Target, a bacterial ArsR family transcriptional regulator: MQLDPVIHAPVRLQIVALLAAADEAEFGFVRDQVGVSDSVLSKHASALEGAGYVEIRKGYIGKRPRTWLKLSLQGRRAYTLHVAALQTIVARSGLTLAPE

Starting binder: SLEEILKELFQKFIVRLYISGEFPGFPNYKELFKSVQREIIEFLKKIRNDKRIKLTKEEKELANMSDDELTKLFEEVFKEMIKSQ

Computed backbone of the complex, before any changes:
Amino acid sequence: MQLDPVIHAPVRLQIVALLAAADEAEFGFVRDQVGVSDSVLSKHASALEGAGYVEIRKGYIGKRPRTWLKLSLQGRRAYTLHVAALQTIVARSGLTLAPE
Amino acid sequence: SLEEILKELFQKFIVRLYISGEFPGFPNYKELFKSVQREIIEFLKKIRNDKRIKLTKEEKELANMSDDELTKLFEEVFKEMIKSQ
């Protein structure tokens, strides 16, 4: 198994991990959780969308327009494989994330 | 299932620790799980009424569990992870 180079970037990995734990998350929520600027998040979200891993849609909270991010089915599968590859690499280094 | 969702949350916070370089600072799995458990409980309390995140039905169920219920579920997941080594 190999690491997914799109997912493995530090900011992008945090975005995908957050979205894997939710149905959808609003842009500002993701920005705050990951701890980056609007421009940095926009850049990485666009890269993930371009890879087919994240879906971006316009919606609302009340009457305020909002941008929503969602992990696609393809993105969820890619994230699952990426985590499995990470666990293999960590196990070979003598450190494990979980007792497996 | 609720266990699968909790496992995904566990993975999220493990990933965060790995990226931040904090992961080597845990002397054993028990301390790691305790730290992650605390972060998960705080995260769920934060998001249960947050309109900026949308949750599936099962994710909402998990987010609305009491601290005692969450602790028991987390301990069950931890035991299974230890047994599957």

All structures and binding effects described here are predicted by computation; none has been measured in the laboratory.

## Candidate 1: positions 14 and 23

Swapping the binder's Ile14 to Phe and Phe23 to Leu makes the modelled interaction stronger. In the first helix, Ile14 has no steady partner, whereas Phe reaches the target's Gln87 and Val90. In the following loop, position 23 trades the target's Leu97 for Val90. Covering that valine with nonpolar side chains plausibly helps, though neither swap is tested alone. Both carry forward in the incumbent, the best design so far.

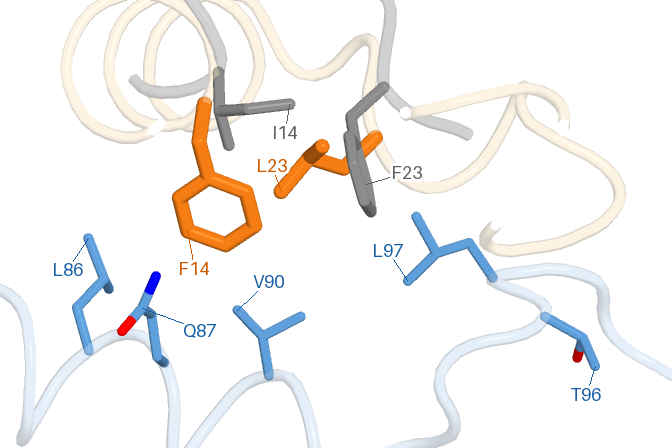
Ile14 to Phe and Phe23 to Leu near the target's Gln87, Val90 and Leu97, with old side chains gray, new ones orange and target residues blue. In every panel, a dashed line is a polar contact in that particular model; the text follows the consensus of the predictions, so the two can differ.

## Candidate 2: positions 15, 24 and 52

Val15 to Phe, Pro24 to Met and Arg52 to Ser together have a strongly negative predicted effect. No reliable pose emerges, so only the old contacts can guide us. The binder's Val15 rests on the target's Leu13 and Ala17, and Pro24 has no steady partner. Loop residue Arg52 packs against the target's Phe29 and Ile61 and forms a salt bridge with Asp32, which serine could not replicate. The incumbent stays.

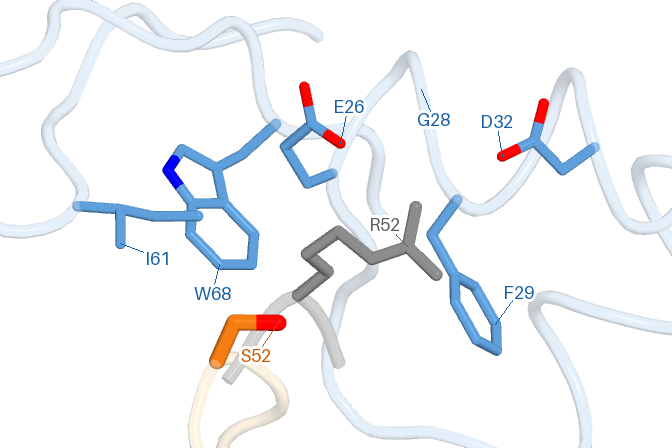
Arg52 to Ser, laid onto the incumbent's pose, near the target's Phe29, Asp32 and Ile61.

## Candidate 3: position 15

Val15 to Ile is predicted to boost binding. This first-helix residue keeps the target's Leu13 and exchanges Ala17 for Tyr79. Isoleucine retains valine's branched shape and adds a carbon, probably filling the nonpolar space better. Elsewhere, the binder's Lys51 picks up the target's Ile61, while Phe14 loses the target's Gln87. Ile15 joins the incumbent.

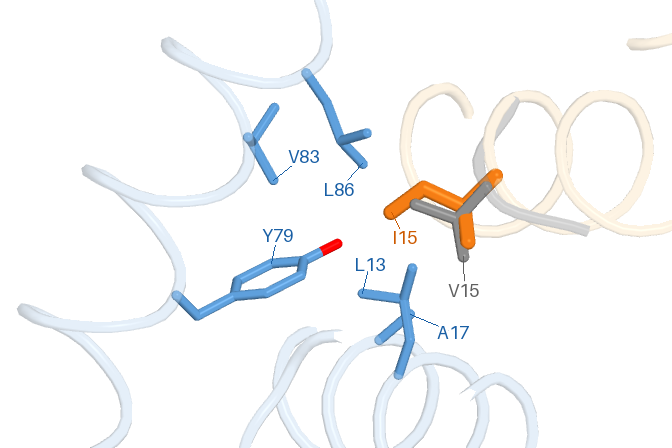
Val15 to Ile among the target's Leu13, Ala17 and Tyr79.

## Candidate 4: positions 19 and 23

With Ile19 to Leu and Leu23 to Val, the modelled interaction gets weaker. Leu19, in the first helix, meets the same target residues as isoleucine: Pro10, Leu13 and Gln14. Position 23 gives up a glancing touch on the target's Val90 and settles against Leu95. These contacts offer no clear explanation, and neither swap is kept.

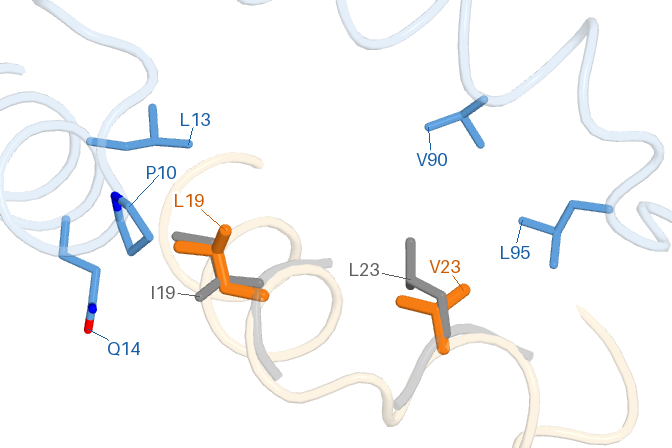
Ile19 to Leu and Leu23 to Val with the target's Pro10, Leu13, Gln14, Val90 and Leu95.

## Candidate 5: positions 53 and 85

Ile53 to Leu with Gln85 to Leu is expected to reduce affinity. Loop residue 53 stays on the target's Phe29 but shifts from Ala22 to Ala25. The binder's terminal residue 85 has no steady contact in either form. Leucine's different branching may suit the loop less well, although the pairing leaves that uncertain. Both swaps are dropped.

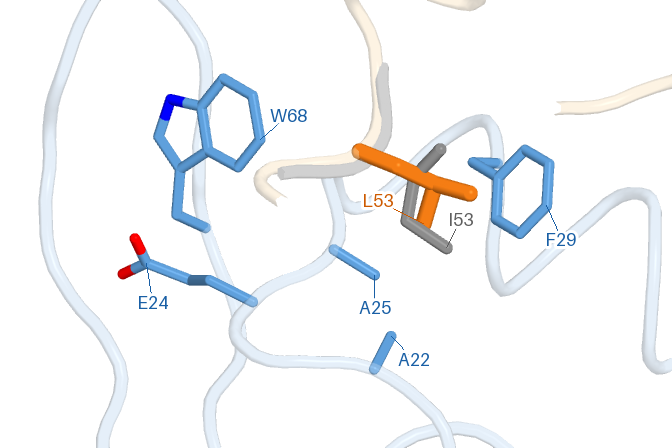
Ile53 to Leu beside the target's Ala22, Ala25 and Phe29.

## Candidate 6: positions 15, 43 and 85

The combination of Ile15 to Val, Phe43 to Met and Gln85 to Tyr is predicted to be highly deleterious. Valine returns from the target's Tyr79 to Ala17, undoing the gain of candidate 3. In the second helix, Met43 loses phenylalanine's contact with the target's Leu18, and Tyr85 only grazes the target's Gln87. Poorer hydrophobic packing from both helices is a likely cause. The incumbent is unchanged.

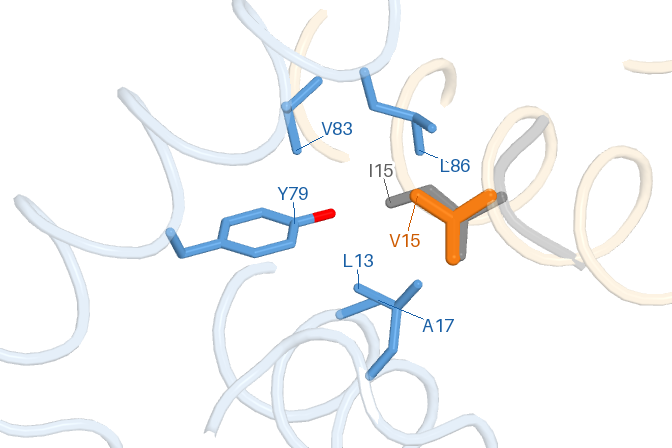
Ile15 to Val near the target's Leu13, Ala17 and Tyr79.

## Candidate 7: position 29

Tyr29 to Ala is predicted to be roughly neutral. The tyrosine, in the binder's second helix, lies against the target's Leu95, whereas alanine has no steady partner. Removing a whole ring at so little cost suggests that this contact contributes little. The incumbent keeps its tyrosine.

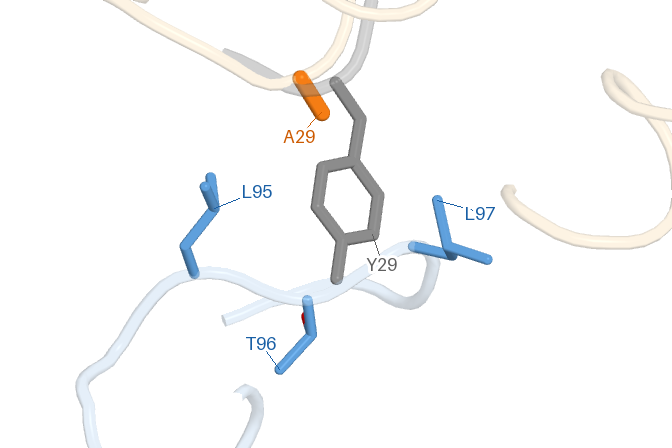
Tyr29 to Ala near the target's Leu95, Thr96 and Leu97.

## Candidate 8: positions 15, 51 and 52

Ile15 to Leu, Lys51 to Tyr and Arg52 to Glu are predicted to diminish binding sharply. The candidate has no dependable pose. All three original side chains touch the target, but the charge reversal is the obvious suspect: in the incumbent's arrangement, Glu52 would face the target's likewise negative Asp32. The other swaps cannot be judged separately, and none is retained.

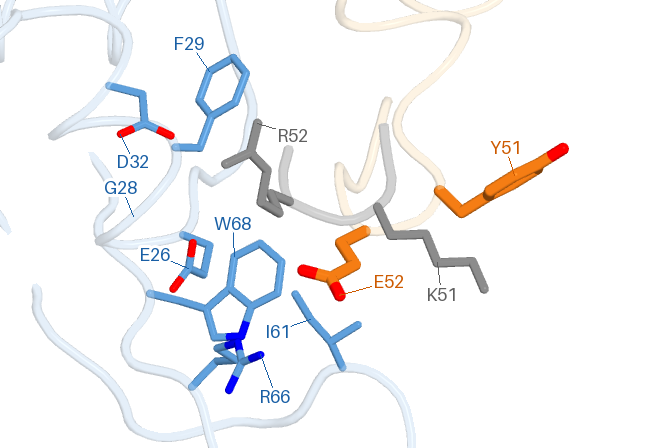
Lys51 to Tyr and Arg52 to Glu, laid onto the incumbent's pose, near the target's Phe29, Asp32 and Ile61.

## Candidate 9: positions 8, 26 and 59

After Glu8 to Met, Phe26 to Tyr and Glu59 to Trp, the modelled interaction is much weaker. In the first helix, Met8 touches the target's Ala21 but forfeits the salt bridge to Arg76. In the third helix, Trp59 packs against the target's Ala21 and Ala22, its hydrogen bond moving from the backbone of Asp23 to that of Ala21. Loop residue 26 still has no steady partner. The added nonpolar contact apparently cannot replace the two acids, and the incumbent stands.

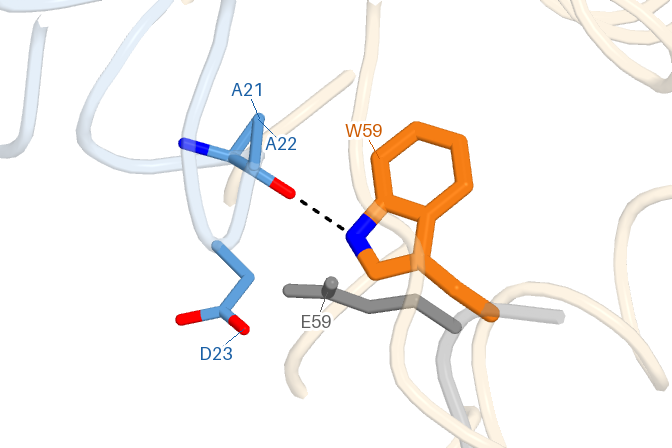
Glu59 to Trp beside the target's Ala21, Ala22 and Asp23.

## Candidate 10: position 52

Arg52 to Met, on its own, has a large negative predicted effect. Again the binder finds no convincing pose. Methionine is long enough to mimic some of arginine's packing and could still make its backbone hydrogen bond to the target's Glu26, but it cannot pair with Asp32. The charged tip therefore seems essential, which also fits the serine and glutamate candidates. Arg52 stays.

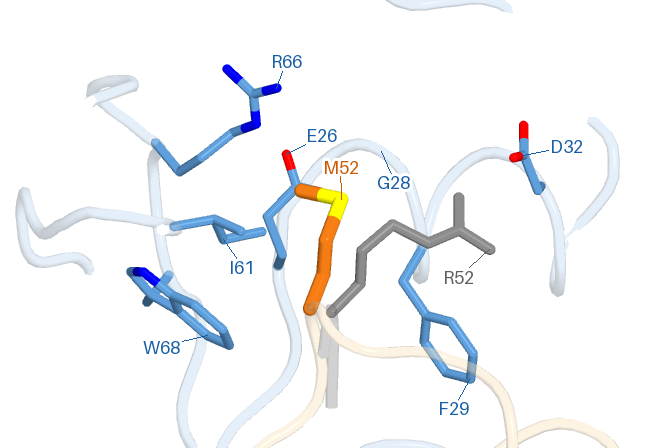
Arg52 to Met, laid onto the incumbent's pose, near the target's Glu26, Phe29, Asp32 and Ile61.

## Candidate 11: positions 23, 26 and 51

Leu23 to Tyr, Phe26 to Trp and Lys51 to Val, all in loops, are expected to reduce affinity. Tyr23 loses the light touch on the target's Val90, Trp26 merely brushes the target's Pro99, and Val51 meets the target's Ile61 as lysine does. The binder's Tyr18 also comes off the target's Leu86, so the larger rings may disturb neighbouring packing. The incumbent remains.

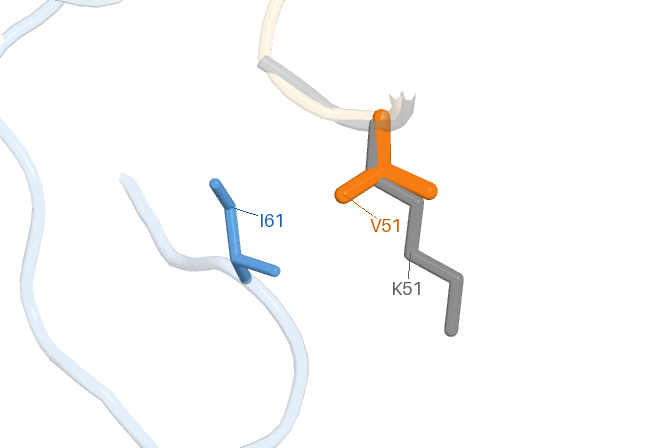
Lys51 to Val against the target's Ile61.

## Candidate 12: positions 8, 19 and 52

The predicted effect of Glu8 to Arg, Ile19 to Leu and Arg52 to Gln is severely negative. No trustworthy pose is found. Gln52 cannot form a salt bridge with the target's Asp32, and Arg8 would bring a like charge toward the target's Arg76. Since losing Arg52 alone is so costly in candidate 10, this says little about the other swaps. All are discarded.

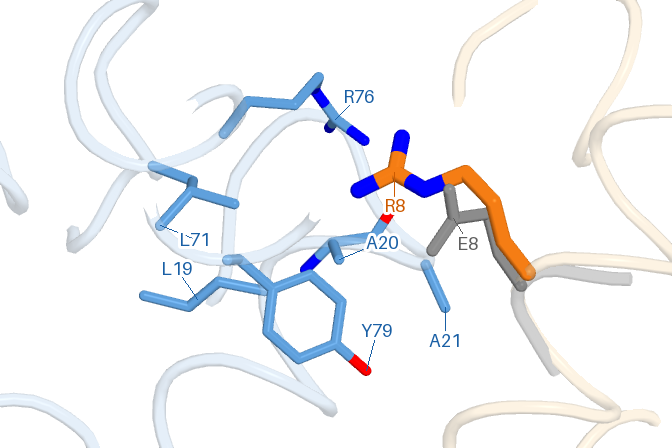
Glu8 to Arg, laid onto the incumbent's pose, near the target's Ala20, Ala21 and Arg76.

## Candidate 13: positions 29 and 59

Tyr29 to Phe with Glu59 to Lys weakens the modelled interaction. The ring at 29 moves from the target's Leu95 to Leu97. Lys59 gains a salt bridge with the target's Asp23 and a hydrogen bond to its Ala21 backbone, but leaves Ala22 and approaches the positive Arg76. Given that position 29 tolerates alanine, the lysine is the likelier cause, perhaps through repulsion. Neither swap carries forward.

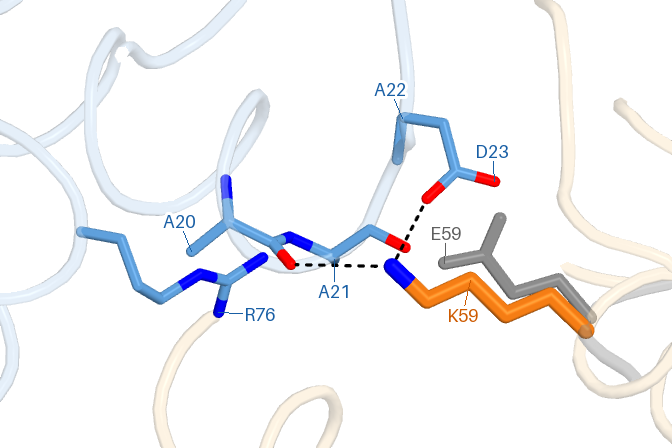
Glu59 to Lys near the target's Ala21, Asp23 and Arg76.

## Candidate 14: positions 8, 12 and 29

Glu8 to Asp, Lys12 to Tyr and Tyr29 to Ala are expected to enhance affinity. The shorter Asp8 preserves the salt bridge to the target's Arg76 and adds packing on Ala20 and Ala21. One helical turn along, Tyr12 covers the target's Ala17 and Leu18, as lysine does, and hydrogen-bonds to Gln33. Ala29 gives up the target's Leu95, a roughly neutral change earlier, so the gain probably comes from position 8, position 12 or both. This becomes the incumbent.

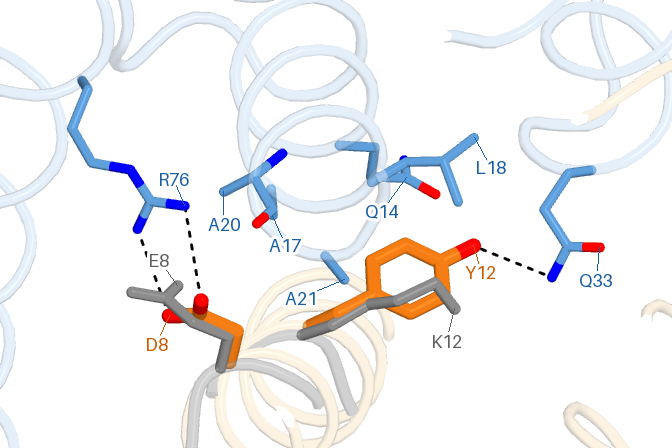
Glu8 to Asp and Lys12 to Tyr with the target's Ala17, Leu18, Ala21, Gln33 and Arg76.

## Candidate 15: positions 11, 12 and 84

Gln11 to Asn, Tyr12 to Met and Ser84 to Ala are predicted to be beneficial. In the first helix, Gln11 only skims the target's Tyr79 and Val83, whereas Asn11 packs on Val83 and hydrogen-bonds to Gln87. Met12 keeps the target's Ala17 and Leu18 but loses the hydrogen bond to Gln33, which now pairs with the binder's Arg16. Position 84, in the fourth helix, has no steady contact either way. A closer fit along the first helix may explain the gain, and all three swaps enter the incumbent.

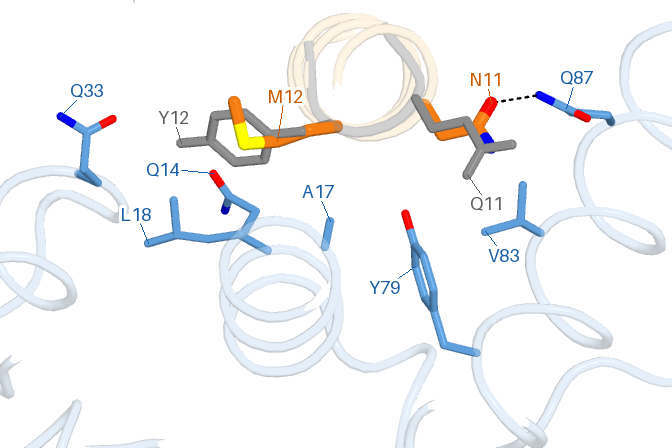
Gln11 to Asn and Tyr12 to Met near the target's Ala17, Leu18, Gln33, Val83 and Gln87.

## Candidate 16: positions 24 and 28

Pro24 to Ala and Asn28 to Ser leave the modelled interaction essentially unchanged. Proline now rests on the target's Leu95, while alanine just brushes Leu95 and Thr96. The binder's residue 28, in the same loop, has no steady partner before or after. This edge of the interface appears tolerant, and the incumbent is retained.

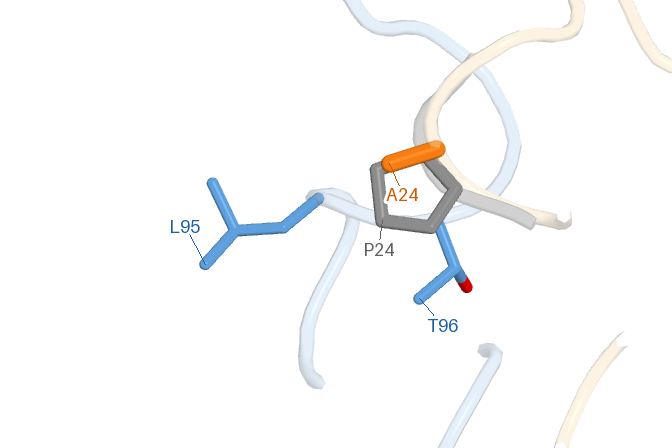
Pro24 to Ala beside the target's Leu95 and Thr96.

## What the predictions favor

Candidate 15 is the best overall, with a confidently modelled interface and far stronger predicted binding than the starting design.

Final binder: SLEEILKDLFNMFFIRLYISGELPGFPNAKELFKSVQREIIEFLKKIRNDKRIKLTKEEKELANMSDDELTKLFEEVFKEMIKAQ

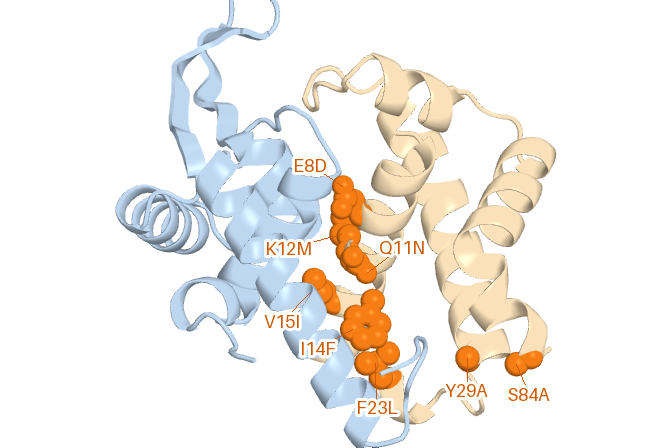
The final complex, with the target pale blue, the binder pale orange and side chains that differ from the start as orange spheres.

The predictions favor a first helix that covers the target's nonpolar surface. Ile15, preferred over valine, meets the target's Leu13 and Tyr79. Met12 lies on the target's Ala17 and Leu18, Phe14 and Tyr18 on its Leu86 and Val90, and Ile19 on its Pro10, Leu13 and Gln14. Polar partners border this patch: an acid at position 8 for the target's Arg76, Asn11 for its Gln87 and Arg16 for its Gln33. Most of these preferences rest on combined swaps or contacts alone.

The clearest requirement is the binder's Arg52, whose stem packs on the target's Phe29 and Ile61 while its charge pairs with Asp32. Every candidate that replaces it lacks a reliable pose. Nearby, the hydrophobic Phe43, Ile47 and Ile53 gather around the target's Phe29, and the backbones of Arg52 and Lys54 hydrogen-bond to the target's stretch from Asp23 to Glu26.

The models argue against removing that arginine and, more tentatively, against losing the acids at 8 and 59, placing positive charge near the target's Arg76, or exchanging Ile19 or Ile53 for leucine. Binder positions 24, 28 and 29 appear to need little, as small side chains serve about equally well there.